Predicted effects of changes to an antibody Fv against a Peptoniphilus monooxygenase

The target is the antibiotic biosynthesis monooxygenase from Peptoniphilus: MKFFTRKILTKENYNKALELLKELRDKSRLEQGCIYYDLYSDVDSPYTIIINEEWENLEFQQKHTQSEHFKRIVPLVAELVKEKSPLIRFDELKEIK

The starting Fv, with heavy (HC) and light (LC) chains each numbered sequentially, is: VH: QVQLVQSGAEVKKPGSSVKVSCKASGGTFSDYIISWVRQAPGQGLEWMGWISIGYGITNYAQKFQGRVIITADESSNTAYMELNSLKSEDTAVYYCAKVDYDFDPDTGGGPTLTFAIWGQGTMVTVSS VL: DIVLTQTPLSLPVSLGDQASISCRSSQSVQYGAGNAFLHWYLQKPGQSPKLLIYKASNRASGVPDRFSGSGSGTDFTLKISRVEAEDLGVYFCSQDYQSSSRTFGAGTKLELK

Computed backbone of the complex, before any changes:
């Protein structure tokens, strides 16, 4: 199960959100069922952080959303964003040629 | 249960500053986000800013940027809002509120952030 | 910033009446067909605001079922099926779609005729 989201920030909030998301990444990578949890910049959208994550199955991702670090960090990042952005799930995105 | 108790009413002169306290009880204070909202007499609600207690991260509404300072003291479970360079227009009741979130992974919309728990309010009167 | 426009600003009622309050946003507070980031608060006389409805239609804990919320996109409604004395006060809508620029409606005063 692969997931993608963007965190669209203001200039003022970018570094604050980045530090929080680095902690979320590091702790999420230690969870059972986490295949990867990576942060990227967006070359065309300044102050946007991209989260790309993969979990072995939906159950592990659901456990991730109930974790202590998720419940502590995600609301803070949500308070820092310029606007809401969806979490996109890629159930059928595999193996496109 | 989480409760928020604010400091008493204050009368201030223009050009001075006010610092309102918000003491939390119940729960784990370091996990809280405390938001500040004001209400001028007979007027609506105006969001001022917030602090993450555990991280010390703040964010201020643009209208108050440069005049408001939001802080916290974890040892006393108390958040503070300081408003500088007071004007008569700053006469209002000032509220602290604890931010609660709701997250539904099935809808993909991200967290919803509301104010479920409020302090009792602090009247600040600015007059010459 | 997202402007929330409430109508009416004053709503005189008799106890037992049905009441309806509108909130319109200057832009969508909903992403696609997902959750609306629109909430309702009640401020009773001399009291702090209290959360009534979150995500347009969900009642907060302890809120009686005579309160219901509906709407999507830019148009939202709060209904009270039978007004009781404890329901009197000022109702505010609020959005957190732009949480770093959070805004409130001007309020609707529910008062006795």
């Amino acid at each position: 199960m692969k997931f993608f989201t963007r965190k669209i920030l203001t200039k003022e909030n970018y570094n604050k959100a980045l530090e929080l998301l680095k902690e979320l990444r590091d702790k999420s990578r230690l969870e059972q069922g986490c295949i990867y949890y990576d942060l990227y910049s967006d070359v065309d959208s300044p102050y946007t952080i991209i989260i790309n994550e993969e979990w072995e199955n939906l159950e592990f991702q659901q456990k991730h959303t109930q974790s202590e670090h998720f419940k502590r960090i995600v609301p803070l990042v949500a308070e820092l964003v310029k606007e809401k952005s969806p979490l996109i799930r890629f159930d059928e995105l595999k193996e496109i040629k | 249960q989480v409760q928020l108790v604010q400091s008493g009413a204050e009368v201030k002169k223009p050009g001075s500053s006010v610092k309102v306290s918000c003491k939390a009880s119940g729960g784990t204070f370091s996990d809280y986000i405390i938001s500040w909202v004001r209400q001028a007499p007979g007027q609506g609600l105006e969001w001022m800013g917030w602090i993450s207690i555990g991280y010390g991260i703040t964010n201020y509404a643009q209208k108050f940027q440069g005049r408001v300072i939001i802080t916290a003291d974890e040892s006393s479970n108390t958040a503070y809002m300081e408003l500088n360079s007071l004007k008569s227009e700053d006469t209002a009741v000032y509220y602290c509120a604890k931010v609660d979130y709701d997250f539904d992974p099935d809808t993909g919309g991200g967290p919803t952030l509301t104010f479920a728990i409020w302090g009792q309010g602090t009247m600040v009167t600015v007059s010459s | 910033d997202i402007v929330l426009t409430q109508t009416p600003l004053s709503l005189p009622v008799s106890l037992g009446d049905q009441a309806s309050i509108s909130c319109r946003s200057s832009q969508s507070v909903q992403y696609g067909a997902g959750n609306a980031f629109l909430h309702w608060y009640l401020q009773k006389p001399g009291q702090s605001p209290k959360l009534l409805i979150y995500k347009a239609s969900n009642r907060a804990s302890g809120v009686p079922d005579r309160f219901s919320g509906s709407g999507s996109g830019t148009d939202f409604t709060l209904k009270i099926s039978r007004v009781e004395a404890e329901d009197l006060g000022v109702y505010f809508c609020s959005q957190d779609y732009q949480s770093s620029s959070r805004t409130f409606g001007a309020g609707t005063k529910l008062e006795l005729k």

Every structure and binding outcome here is predicted, and none is measured.

Once HC Ile33Leu, LC Tyr97Gln and LC Ser99His are in the sequence, predicted affinity is lower, so the starting design remains the parent. HC Leu33 still meets target Pro75 and Leu76, and LC His99 adds a hydrogen bond to target Lys84. LC Gln97 keeps the backbone bond to that lysine but loses the tyrosine's packing against it, a possible cost that cannot be separated from the other changes.

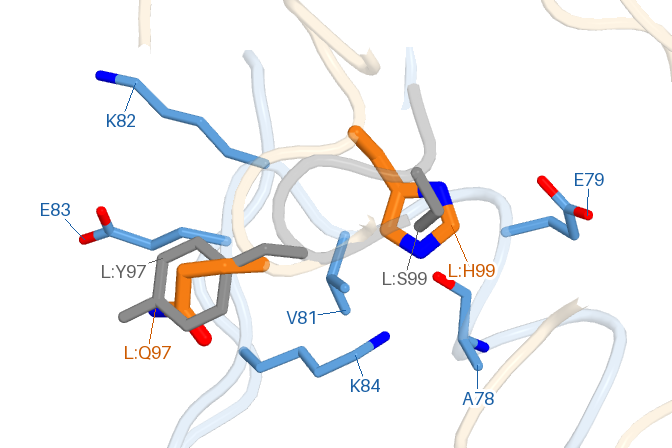
LC Ser99His and Tyr97Gln near target Ala78, Glu79 and Lys84, with old side chains gray, new ones orange and target residues blue. These views use one predicted model apiece and draw its polar contacts as dashes; some don't hold up in repeat predictions, and the text doesn't count them.

According to the prediction, the variant with HC Ile33Gly and LC Asp96Tyr binds worse than the parent. Glycine gives up the nonpolar contact with target Pro75 and Leu76. LC Tyr96 lies against target Lys84 and bonds to the Ala78 backbone, but has no charge to sustain the aspartate's salt bridge with the lysine. Either loss could explain the decline.

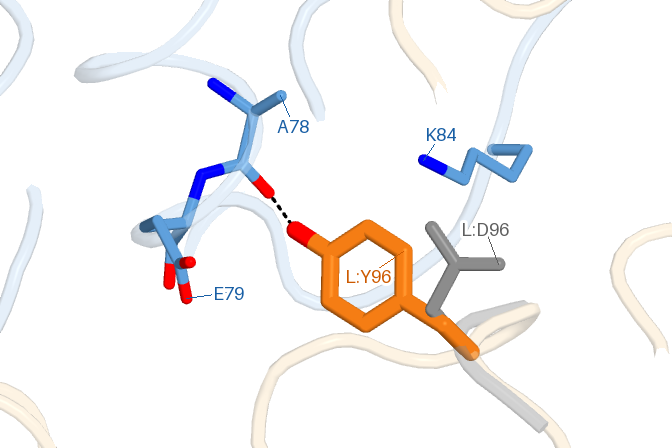
LC Asp96Tyr with target Ala78, Glu79 and Lys84.

Under HC Val99Ile, Pro111Leu and Leu113Asn, all in CDR-H3, modelled binding is better, and this variant becomes the parent. HC Ile99 settles against target Glu79, which valine only grazes, and HC Leu111 extends the proline's contacts to target Val74 and Pro75. HC Asn113 trades some of leucine's packing for hydrogen bonds to target Glu79 and the Pro75 backbone. Together they plausibly cover more of the helix's nonpolar surface while giving its polar groups partners.

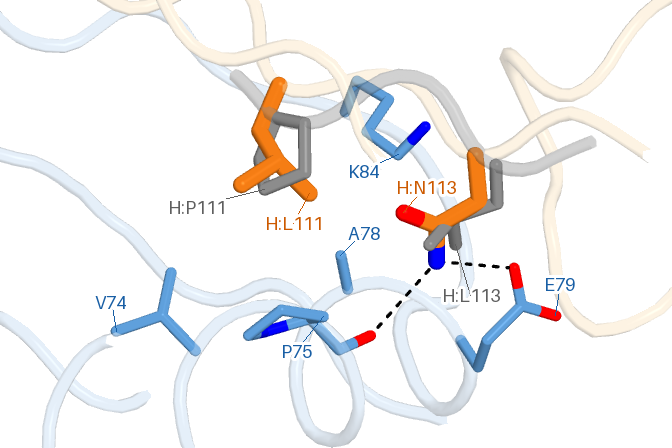
HC Pro111Leu and Leu113Asn with target Val74, Pro75, Ala78 and Glu79.

Pairing HC Tyr55Arg with HC Asp106Tyr appears to have little effect on predicted binding, and the parent stays. In CDR-H2, HC Arg55 forms a salt bridge with target Glu23 and still touches Leu20, but loses the ring's contacts with Arg72 and Leu76. HC Tyr106 exchanges a salt bridge to target Arg89 for contact with Leu58 and a hydrogen bond to Gln62. The gains and losses may cancel.

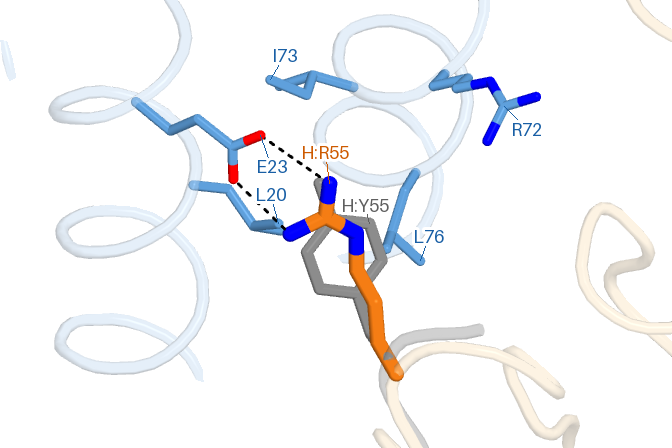
HC Tyr55Arg with target Leu20, Glu23, Arg72 and Leu76.

Where HC Asp31Lys and LC Tyr31Asp are made, computed affinity climbs, and both are carried forward. HC Lys31, in CDR-H1, has no lasting partner, but it replaces a negative charge close to target Glu68, so relief of repulsion is a reasonable inference. In CDR-L1, LC Asp31 keeps only Pro86 of the tyrosine's contacts along target Lys84 to Pro86. Meanwhile LC Ala33 reaches that proline, and LC Tyr97 gains a hydrogen bond to target Glu83.

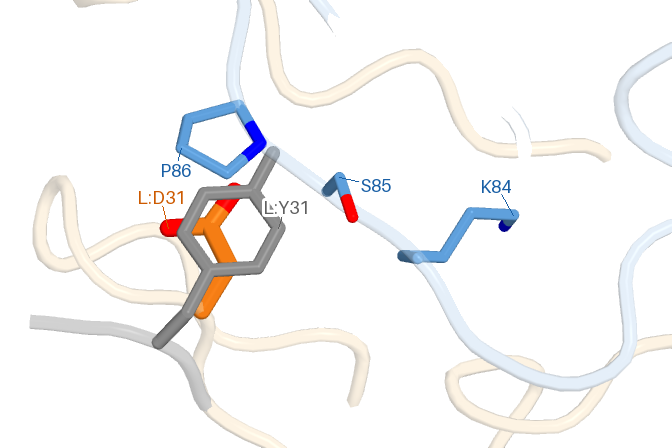
LC Tyr31Asp with target Lys84, Ser85 and Pro86.

HC Gly108Tyr with LC Ser99Met gives what is predicted to be a much worse binder. HC Tyr108 loses the glycine's backbone hydrogen bond to target Leu87. In CDR-L3, LC Met99 makes broader contact and a backbone bond to target Lys82, but forfeits the serine's hydrogen bonds to target Lys84 and the Ala78 backbone. Added bulk seems a poor substitute for these polar links.

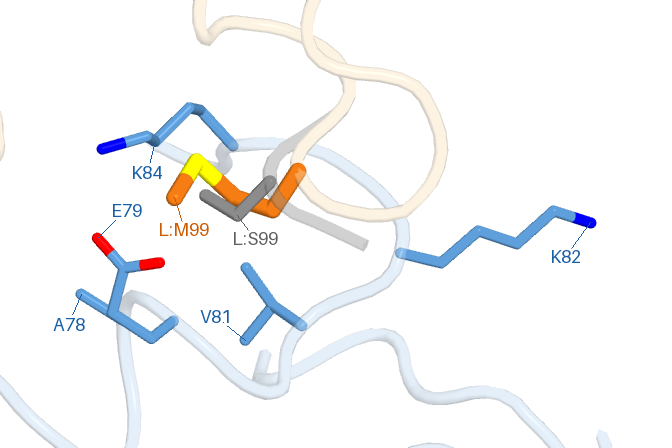
LC Ser99Met with target Ala78, Glu79, Val81, Lys82 and Lys84.

With HC Phe103Leu and Asn113Val in place, affinity is expected to be lower. HC Leu103 touches target Lys71 instead of Thr65 and Phe70, where the aromatic ring rests. HC Val113 remains against target Glu79, but its side chain cannot reproduce the asparagine's hydrogen bonds. CDR-H3 also loses backbone bonds to target Lys84 and Leu87, suggesting that the loop sits less securely.

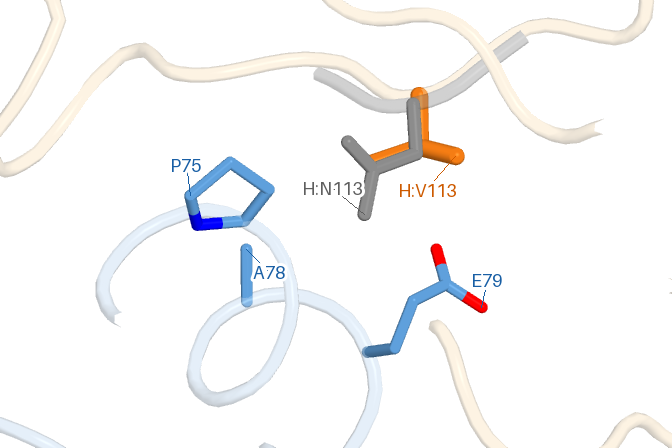
HC Asn113Val with target Pro75, Ala78 and Glu79.

The prediction has the LC Asp31Arg and Tyr97Thr variant binding worse than the parent. LC Arg31 gains a salt bridge to target Glu83. LC Thr97, however, retains only the backbone bond to target Lys84, losing the ring's packing and its hydrogen bond to Glu83. The backbone pairing of LC Ser100 with target Val81 goes too, and the new charge pair apparently cannot compensate.

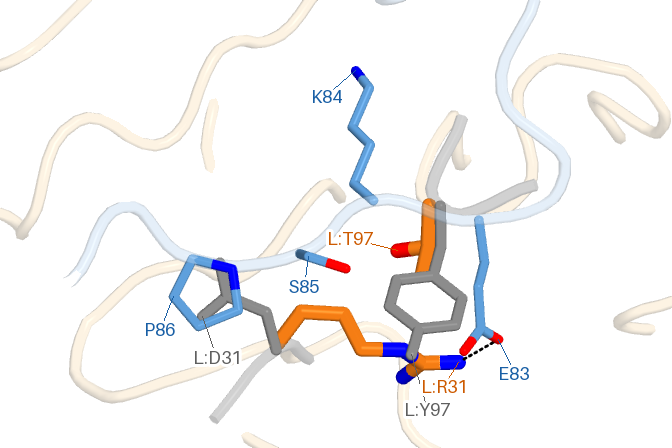
LC Tyr97Thr and Asp31Arg along target Glu83 to Pro86.

Under HC Ile33Glu and Tyr101His, predicted binding is far worse. In the parent, HC Ile33 rests on target Leu76, and HC Tyr101 on target Lys71 and Pro75. The variant cannot be placed reliably on the target, so its contacts are unknown. Burying a carboxylate beside a leucine would be costly, but that explanation is conjecture.

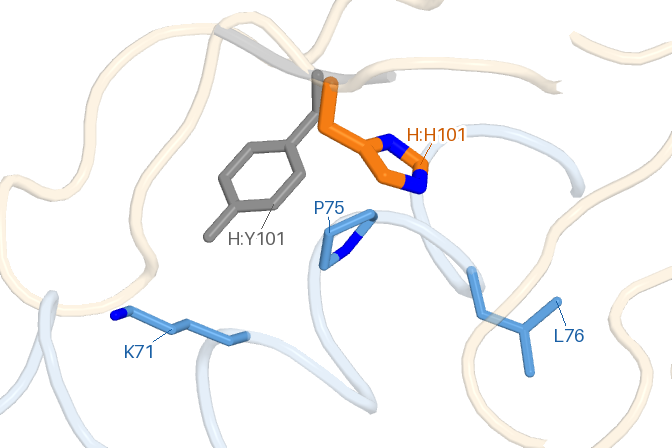
HC Tyr101His, overlaid on the parent's pose, with target Lys71, Pro75 and Leu76.

Combining HC Tyr101Met with LC Ser99Asp and Ser100Thr appears to impair modelled binding severely. The methionine finds nonpolar neighbors in target Phe70, Val74 and Pro75, while leaving Lys71. LC Asp99 loses the serine's hydrogen bonds to target Ala78 and Lys84, and LC Thr100 loses those to the target Val81 backbone. This stretch of CDR-L3 may depend on small side chains with precisely placed hydroxyls.

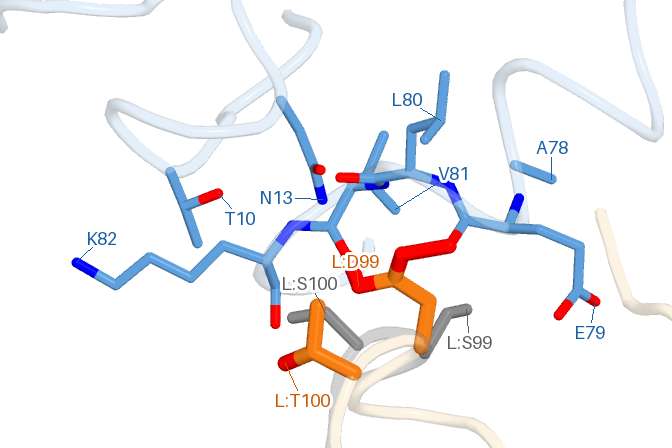
LC Ser99Asp and Ser100Thr with target Asn13 and Ala78 to Lys82.

Where HC Asp106Ser, HC Asn113Phe and LC Ala56Leu are made, predicted affinity falls sharply. Neither HC 106 nor LC 56 holds a steady contact in the present parent or the variant, which directs suspicion to HC Phe113. Its ring covers target Pro75, Ala78 and Glu79 but supplies none of the amide's hydrogen bonds. Nearby HC Leu111 also loses its hold on target Pro75 and Lys84.

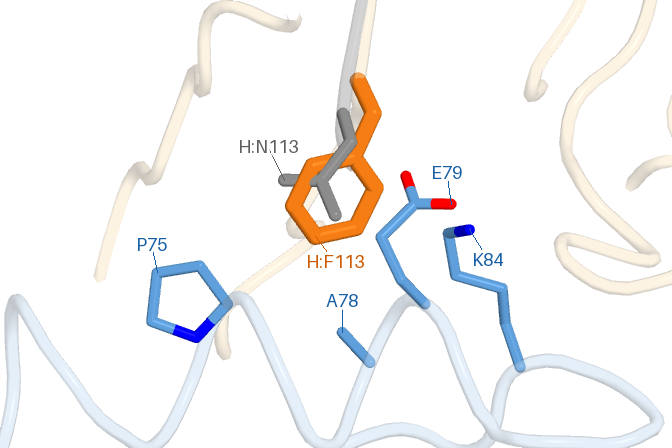
HC Asn113Phe with target Pro75, Ala78, Glu79 and Lys84.

HC Ser52Leu, Pro105Lys and Asn113Pro together make a far poorer binder by prediction. HC Leu52 reaches beyond target Leu76 to Glu79 and Leu80, while HC 105 stays out of contact. HC Pro113, unable to donate a hydrogen bond, only brushes target Glu79. The Fv shifts, and CDR-H2 loses some packing with target Leu20, Arg72 and Leu76. Crowding by the leucine or a reshaped CDR-H3 could be responsible.

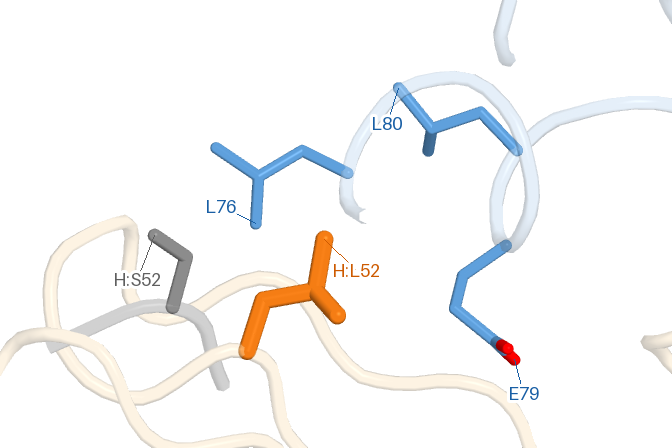
HC Ser52Leu with target Leu76, Glu79 and Leu80.

Once HC Tyr101His, LC Asp31Asn and LC Tyr97Asp are introduced, computed affinity is much lower. HC His101 keeps target Pro75 but loses Lys71, and LC Asn31 scarcely reaches target Pro86. LC Asp97 loses the tyrosine's packing and hydrogen bonds at target Glu83 and Lys84, perhaps partly through repulsion from the glutamate. Bonds from LC Ser99 and Ser100 also disappear, consistent with a loosening of CDR-L3.

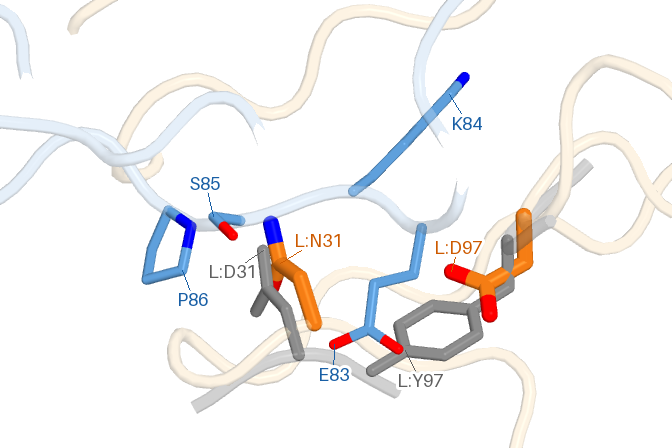
LC Tyr97Asp and Asp31Asn along target Glu83 to Pro86.

According to the prediction, the variant carrying HC Tyr55Lys, LC Gln98Arg and LC Arg102Lys binds far worse than the parent. HC Lys55 pairs with target Glu23 but puts a positive charge near target Arg72, a hydrogen-bond partner of the tyrosine. LC Arg98 largely loses contact with target Lys82, while LC Lys102 preserves the salt bridge to target Glu79. Repulsion may contribute, although the earlier tolerance of HC Arg55 argues against blaming charge there alone.

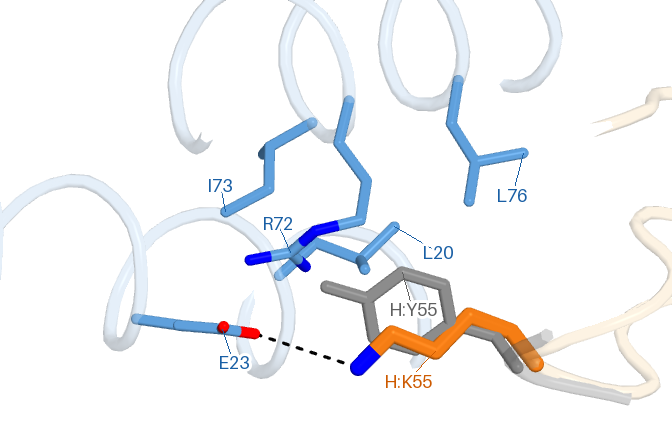
HC Tyr55Lys with target Leu20, Glu23, Arg72 and Leu76.

Under HC Asp102His and LC Ala36Thr, predicted binding is better, and this variant is the new parent. The positions lie in CDR-H3 and CDR-L1, and neither makes a steady target contact before or after. The only notable difference at the interface is a lost bond from the HC Leu111 backbone to target Lys84, so the contacts do not explain the gain.

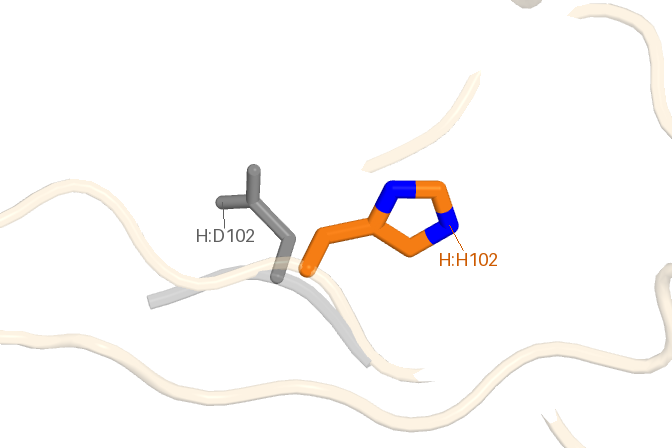
HC Asp102His, with no target residue near enough to be drawn.

The combination of HC Ile33Val, HC Gly108Met and LC Asp96Glu appears to leave computed binding about the same, and is not kept. The shorter HC Val33 nearly loses target Leu76, while HC Met108 finds a new contact with target Phe3. LC Glu96 maintains the salt bridge to target Lys84 and, like aspartate, sits near target Glu79. Either acid seems acceptable here.

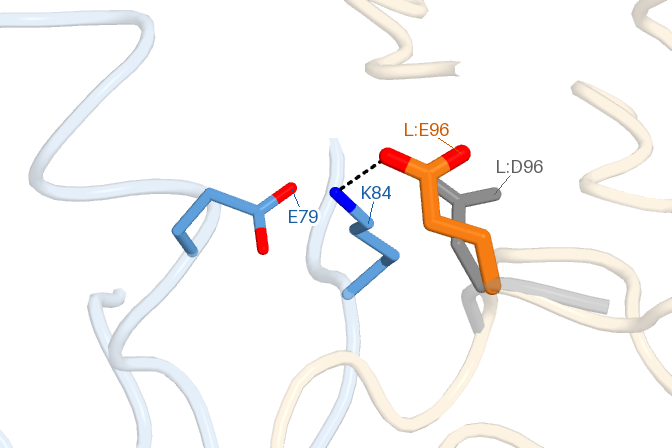
LC Asp96Glu with target Glu79 and Lys84.

Where HC Asn59Tyr and LC Asp31Phe are made, predicted affinity is roughly preserved, and the parent stands. HC Tyr59 turns a marginal contact into packing against target Glu12 and Asn13, and LC Phe31 adds target Lys84 to Ser85 and Pro86. Possibly offsetting this, HC Trp50 loses its hydrogen bond to target Glu79 and LC Ala33 leaves target Pro86.

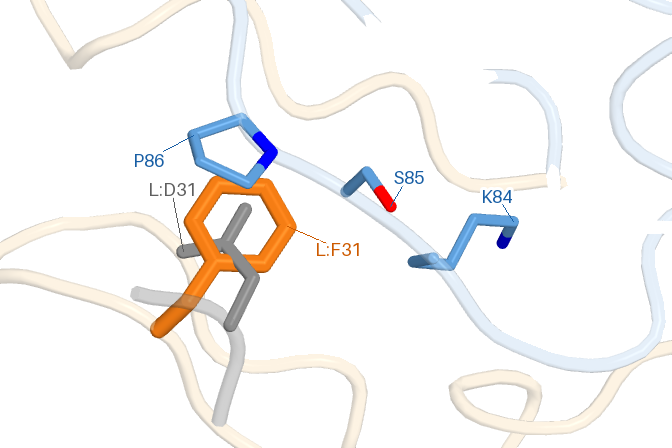
LC Asp31Phe with target Lys84, Ser85 and Pro86.

LC Asp96Asn with LC Arg102Tyr is, on the prediction, a worse binder. Both changes remove a salt bridge, the first to target Lys84 and the second to target Glu79. LC Tyr102 still hydrogen-bonds to the glutamate, but bonds from HC Trp50, LC Tyr97 and LC Ser100 are lost. Neutral polar groups seem unable to replace this pair of complementary charges.

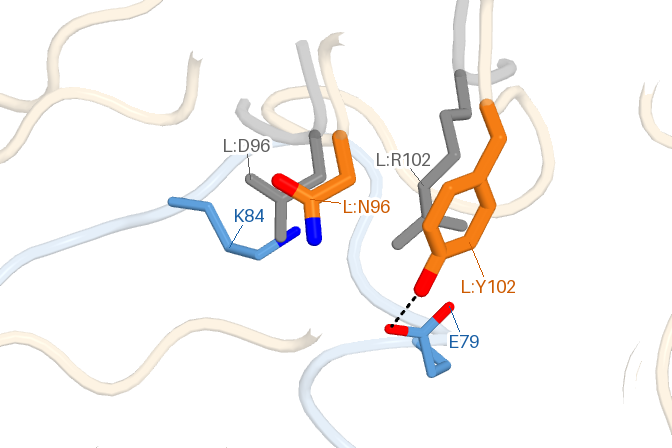
LC Asp96Asn and Arg102Tyr with target Glu79 and Lys84.

The best design overall carries HC Asp31Lys, Val99Ile, Asp102His, Pro111Leu and Leu113Asn, with LC Tyr31Asp and Ala36Thr. It is predicted to bind far better than the start, and its interface is modelled with confidence. Its sequence is: VH: QVQLVQSGAEVKKPGSSVKVSCKASGGTFSKYIISWVRQAPGQGLEWMGWISIGYGITNYAQKFQGRVIITADESSNTAYMELNSLKSEDTAVYYCAKIDYHFDPDTGGGLTNTFAIWGQGTMVTVSS VL: DIVLTQTPLSLPVSLGDQASISCRSSQSVQDGAGNTFLHWYLQKPGQSPKLLIYKASNRASGVPDRFSGSGSGTDFTLKISRVEAEDLGVYFCSQDYQSSSRTFGAGTKLELK

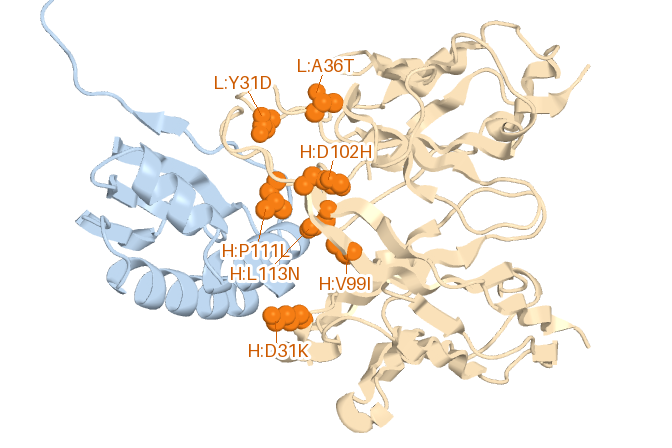
The whole final complex, with the target pale blue, the binder pale orange and side chains that differ from the start as orange spheres.

The predictions favor a binder that combines nonpolar cover of the target helix around Pro75 and Leu76 with polar partners for target Glu79 and the loop that follows. Since every variant combines changes, preferences at single positions are inferences. On the heavy chain, they point to aliphatic residues at HC 33, 99 and 111, aromatic rings at HC 50, 55, 101 and 103, and a hydrogen-bonding asparagine at HC 113. HC Trp50 is never varied, and HC Arg55 is tolerated in one combination. On the light chain, they point to an acid at LC 96 for target Lys84, arginine at LC 102 for target Glu79, tyrosine at LC 97, and serines at LC 99 and 100 that bond to the target backbone.

The predictions disfavor an acid at HC 31 near target Glu68, glycine or glutamate at HC 33, nonpolar replacements for HC Asn113, and larger residues in place of the LC 99 and 100 serines. Extra packing generally fails to raise predicted affinity when it comes at the price of an existing hydrogen bond or salt bridge.